Student: The target is a ClpX-type ZB domain-containing protein from unclassified Candidatus Rokubacteria, possibly just one domain of it: MGDADNRRPQLDVGIEALIEEMVPEALCDACLAFAFEVALDDVHAAVPRVLQASLRFTRKSSECFRCARTLELLTMR

The starting binder is an antibody Fv: VH: QVQLVQSGAEVKKPGASVKVSCKAFGYNFTSRGFHWVRQAPGQGLEWVGWISIRYDLTNYAQKFQGRVTMTRDTSISTAYMELSRLRSDDTAVYYCARTRRKSPPFSIWGQGTMVTVSS VL: DIQMTQSPSSVSASVGDRVTIACRASESIFKALNWYQQRPGKAPQLLIYAASKLQSGVPSRFSGSGSGTDFTLTINSLQPEDFATYYCQQDAVVSKTFGGGTKLEIK

Where do they meet?

Tutor: All structures and binding outcomes here are computer predictions, not measurements. HC and LC mark the binder's heavy and light chains, each numbered sequentially; unprefixed residues are the target's.

The heavy chain faces a helical stretch. HC Y55 lies against V13, E16 and A17, HC R54 forms a salt bridge with E20, and HC G33, HC H35 and HC W50 hydrogen-bond to E21. The light chain covers hydrophobic F34, A35 and F36, plus the loop residues F65 and R66.

Student: Is the binder predicted to be worse after HC Y55->K than at the start?

Tutor: Yes, far worse. In CDR-H2, the tyrosine covers the helix and hydrogen-bonds to E16 and R56. With lysine, the binder cannot be placed reliably, which suggests that a flexible, charged chain is a poor substitute for that ring.

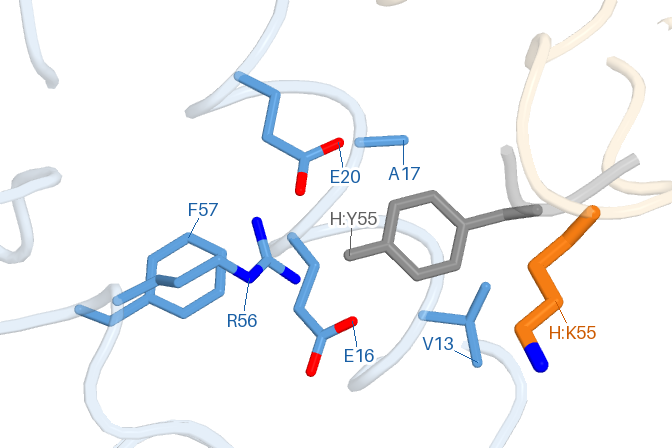
HC Y55->K near V13, E16, A17 and R56, with the old side chain gray, the new one orange and target residues blue. Dashes in these pictures mark polar contacts in a single prediction; the discussion ignores those that don't recur across predictions.

Student: Is predicted binding gained or reduced with HC L57->Y?

Tutor: Gained, by a large margin. This CDR-H2 leucine only grazes V13, G14 and A17, whereas tyrosine rests against all three. Glycine and alanine leave a shallow surface on a helix, which a broad ring probably covers better. The edit is carried forward.

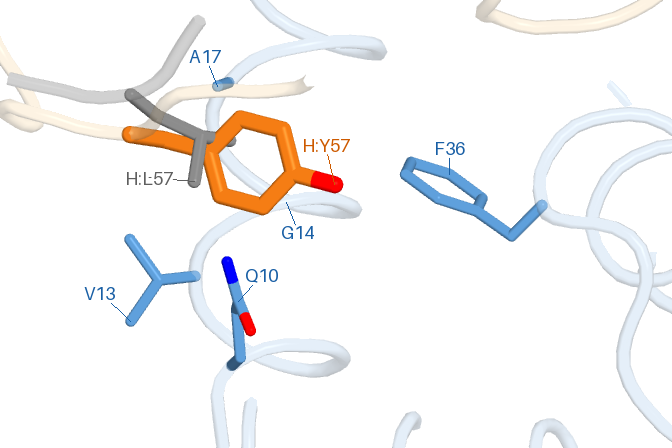
HC L57->Y beside V13, G14, A17 and F36.

Student: Is HC S52->I with LC S28->W a neutral change for predicted binding?

Tutor: No, it's detrimental. Both serines make little contact. The isoleucine settles against A17 and the tryptophan hydrogen-bonds to R66, but contacts elsewhere with P24, F34 and R66 are lost as others form. Neither edit can be blamed individually.

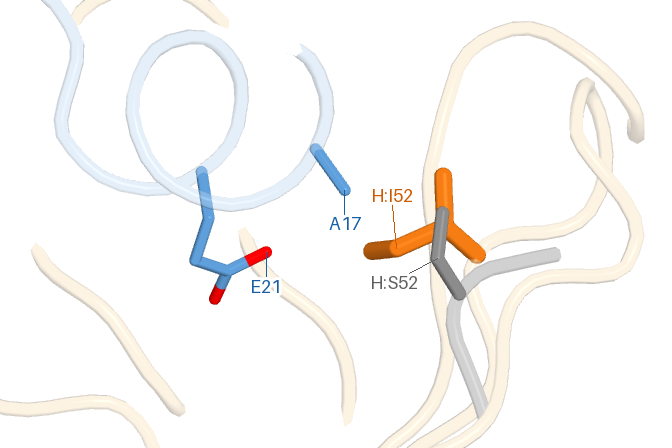
HC S52->I beside A17 and E21.

Student: True or false: relative to the best design so far, LC D91->M with LC A92->D would favor binding.

Tutor: False; predicted binding is about the same. In CDR-L3, LC D91 gives up its salt bridge to R66, while the new aspartate, replacing an alanine against F34, makes one as the binder shifts. Moving the charge along may compensate. Neither edit is kept.

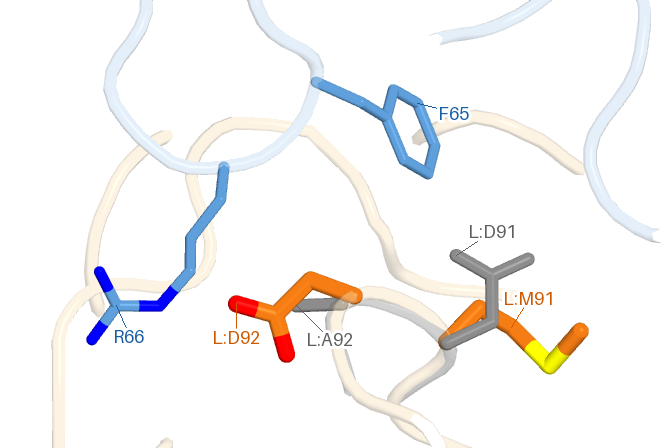
LC D91->M and LC A92->D near F65 and R66, with the old binder overlaid on the new placement.

Student: Does the HC K102->V variant enhance binding?

Tutor: No, computed binding is essentially unaltered, so lysine stays. This CDR-H3 residue leans on P24, while valine only skims M22 through E25. The lysine's contact seems to contribute little.

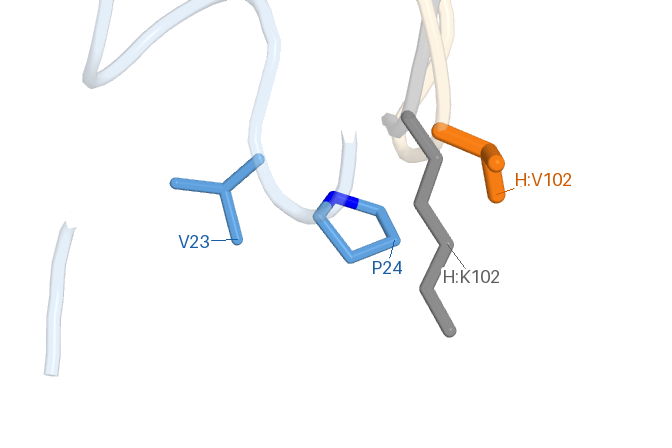
HC K102->V beside V23 and P24.

Student: Is the binder worse after HC R32->G and HC W50->H than the best design so far?

Tutor: Yes, it is predicted to bind far worse, and no dependable arrangement emerges. The arginine hardly reaches E21, but the tryptophan spans A17, L18 and E21. Shrinking that ring is the likelier cause, although glycine could also loosen CDR-H1.

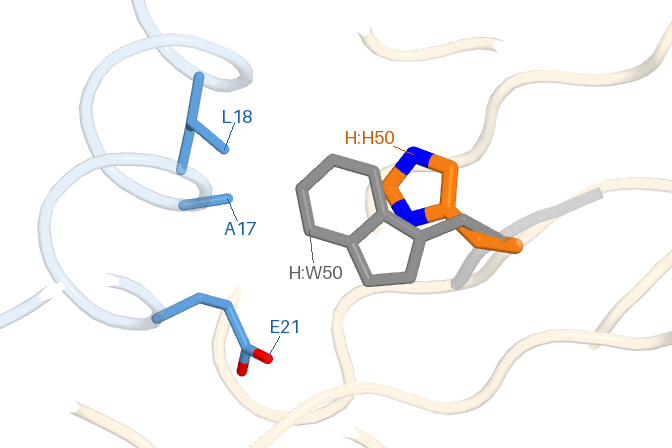
HC W50->H near A17, L18 and E21, overlaid on the earlier design's placement.

Student: Is binding gained or reduced with HC G33->E and HC R101->K?

Tutor: Greatly reduced, in the prediction. The glycine's backbone hydrogen-bonds to E21; glutamate instead presses against E21 and brings its negative charge near E20. The arginine only brushes V23, and lysine finds no lasting contact. Repulsion is a plausible cause, though the edits aren't separated and LC D91 also loses its salt bridge to R66.

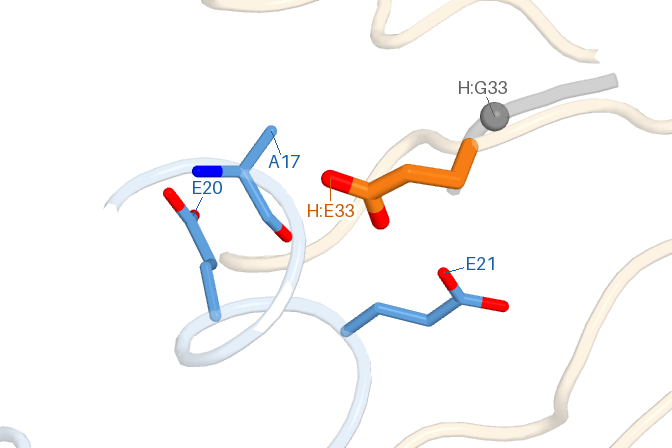
HC G33->E beside A17, E20 and E21.

Student: Is HC G33->N neutral as far as binding goes?

Tutor: No, it's predicted to be detrimental. Asparagine hydrogen-bonds to E21 in place of the backbone bond, and some light-chain contacts with F34 and R66 disappear. Since an uncharged residue also hurts, this position may have little room for a side chain.

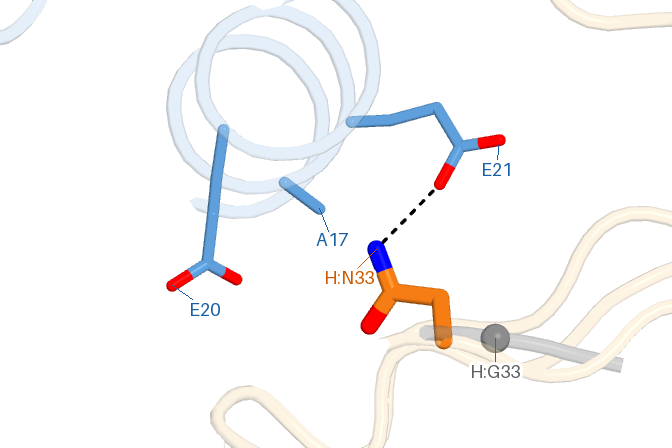
HC G33->N beside A17, E20 and E21.

Student: True or false: LC F30->Y would favor binding over the best design so far.

Tutor: False; modelled binding is unaffected, and phenylalanine stays. This CDR-L1 ring touches F34 and R66 before the edit, and R66 and A68 afterward. The added hydroxyl shows no hydrogen bond to the target, so the trade looks even.

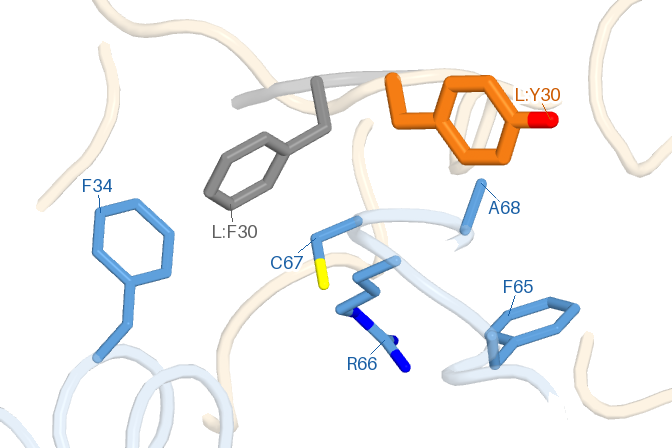
LC F30->Y among F34, R66 and A68.

Student: Does the variant with HC P104->Q and LC V93->R enhance binding?

Tutor: Yes, it enhances predicted binding, and both edits are carried forward. In CDR-L3, arginine retains valine's contacts with F34, A35 and E37, adding a salt bridge to E37 and a hydrogen bond to the F34 backbone. Neither proline nor glutamine steadily touches the target here. That points toward the arginine, but an effect on CDR-H3 shape remains possible.

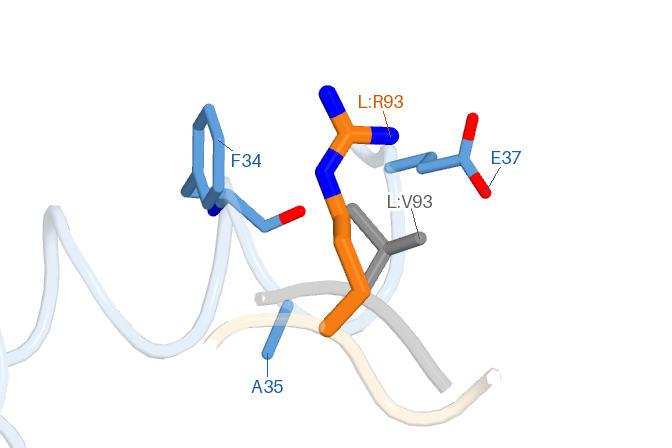
LC V93->R beside F34, A35 and E37.

Student: Is the binder worse after LC S28->P and LC F30->A than the best design so far?

Tutor: No, it's expected to bind about the same. Proline loses the serine's backbone hydrogen bond to R66, and alanine keeps contact with R66 but not C67 or A68. The contacts don't explain why these losses cost so little. Neither edit is kept.

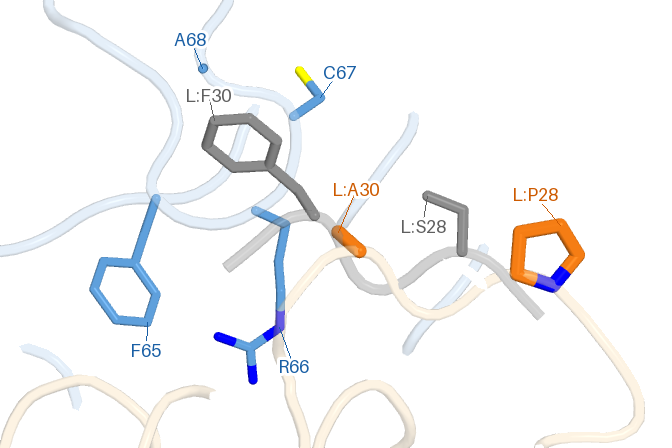
LC S28->P and LC F30->A near R66, C67 and A68.

Student: Is predicted binding gained or reduced with HC K102->G and LC S95->R?

Tutor: Gained. Glycine exchanges the lysine's P24 contact for a backbone-to-backbone hydrogen bond with V23, perhaps by letting the loop bend closer. Arginine replaces a serine lacking any steady partner and gives E37 another salt bridge. Either could be responsible, and both are carried forward.

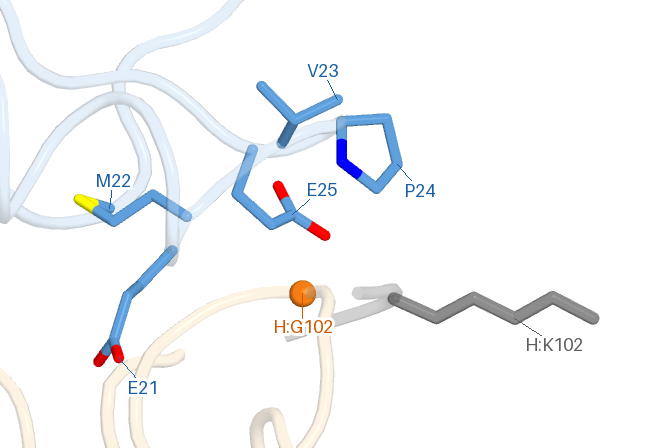
HC K102->G beside M22, V23 and P24.

Student: Is LC F30->L with LC V94->A a neutral change?

Tutor: No, it's computed to be detrimental. The phenylalanine now lies along E63 and F65 through A68, whereas leucine reaches only R66 and C67 and loses a backbone bond to R66. Alanine keeps valine's backbone bond to A35 and its F36 contact, but no longer nestles against A35. Reduced hydrophobic coverage at either position could account for this.

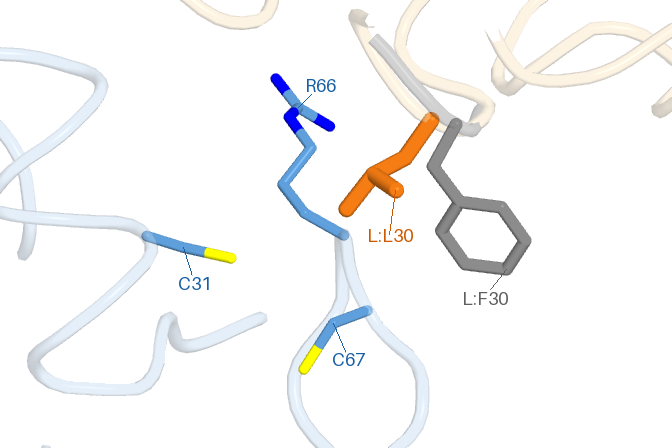
LC F30->L near C31, R66 and C67, with the old binder overlaid on the new placement.

Student: True or false: relative to the best design so far, HC T99->L with LC R93->Y would favor binding.

Tutor: False; it is predicted to disfavor binding strongly. Leucine cannot replace the threonine's hydrogen bond to E21. Tyrosine still meets F34 and A35 and hydrogen-bonds to R66, but forfeits the E37 salt bridge and the F34 backbone bond. Each glutamate loses a polar partner, and either loss may matter.

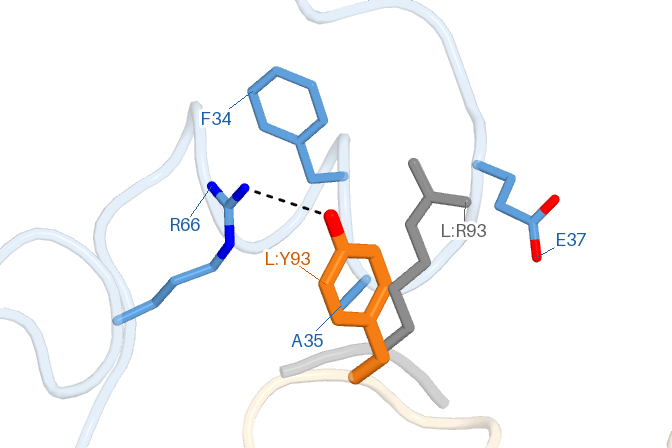
LC R93->Y among F34, A35, E37 and R66.

Student: Does the variant with HC S52->F and HC G102->V enhance binding?

Tutor: No, predicted binding is about level, and neither edit is kept. Phenylalanine covers A17, E20 and E21, where serine scarcely reaches A17. Valine loses the glycine's bond to V23, and the hydrogen bonds around E21 rearrange. Gains and losses may cancel, or both may be small.

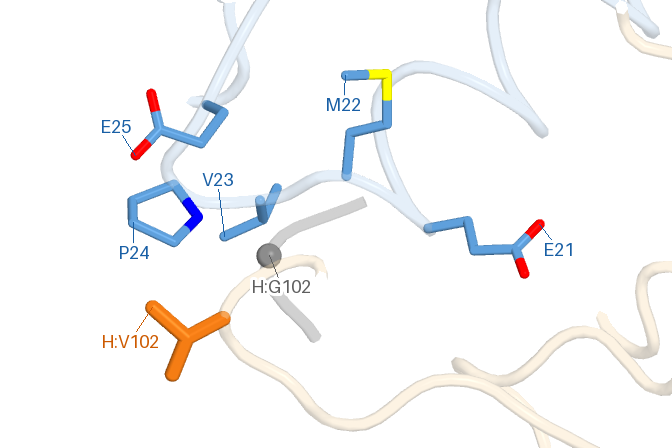
HC G102->V beside M22, V23 and P24.

Student: Is the binder worse after HC R54->K than the best design so far?

Tutor: No, it's predicted to bind about the same, so arginine stays. Both residues form a salt bridge with E20 while sitting near the positively charged R56. The charge seems to matter more than which group carries it.

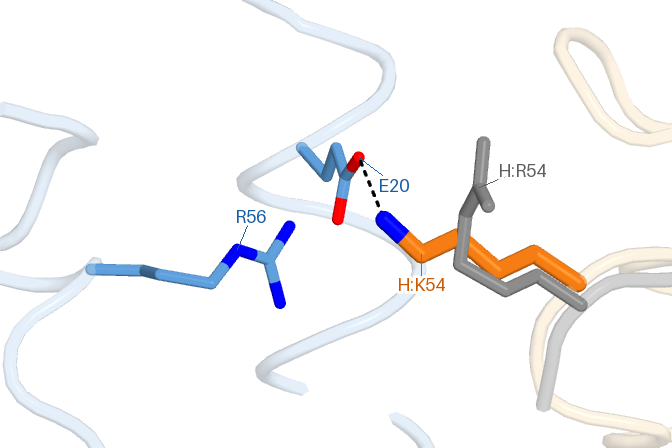
HC R54->K beside E20 and R56.

Student: Which design ranks best overall?

Tutor: The one carrying HC L57->Y, HC K102->G, HC P104->Q, LC V93->R and LC S95->R. It has a confidently modelled interface and is predicted to bind far better than the start: VH: QVQLVQSGAEVKKPGASVKVSCKAFGYNFTSRGFHWVRQAPGQGLEWVGWISIRYDYTNYAQKFQGRVTMTRDTSISTAYMELSRLRSDDTAVYYCARTRRGSQPFSIWGQGTMVTVSS VL: DIQMTQSPSSVSASVGDRVTIACRASESIFKALNWYQQRPGKAPQLLIYAASKLQSGVPSRFSGSGSGTDFTLTINSLQPEDFATYYCQQDARVRKTFGGGTKLEIK

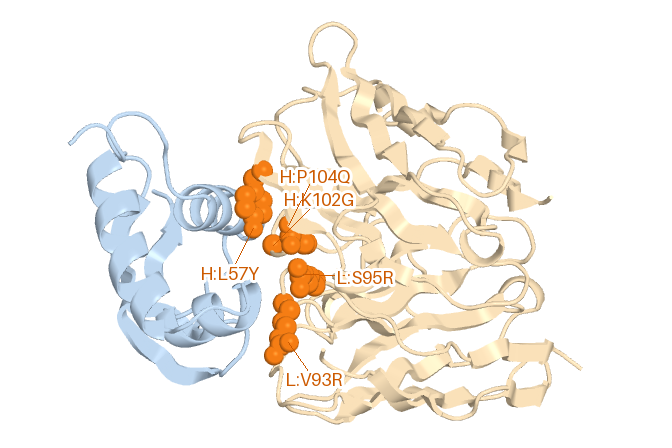
The whole final complex, with the target pale blue, the binder pale orange and side chains that differ from the start as orange spheres.

Student: What does this target want from a binder?

Tutor: The predictions favor aromatic rings along the helix from V13 to E21. Single edits support HC Y55 and HC Y57, and a paired edit suggests HC W50. They also favor hydrogen-bond partners around E21, including the HC G33 backbone and probably HC T99. Either arginine or lysine at HC 54 serves for E20.

On the light chain, they favor arginines at LC 93 and LC 95 facing E37, and hydrophobic cover such as LC V94 against A35 and F36, though all of that comes from paired edits. HC 102 and LC 30 tolerate several side chains in at least some backgrounds.

They disfavor lysine at HC 55, glutamate or asparagine at HC 33, and stripping polar partners from E21 and E37 together.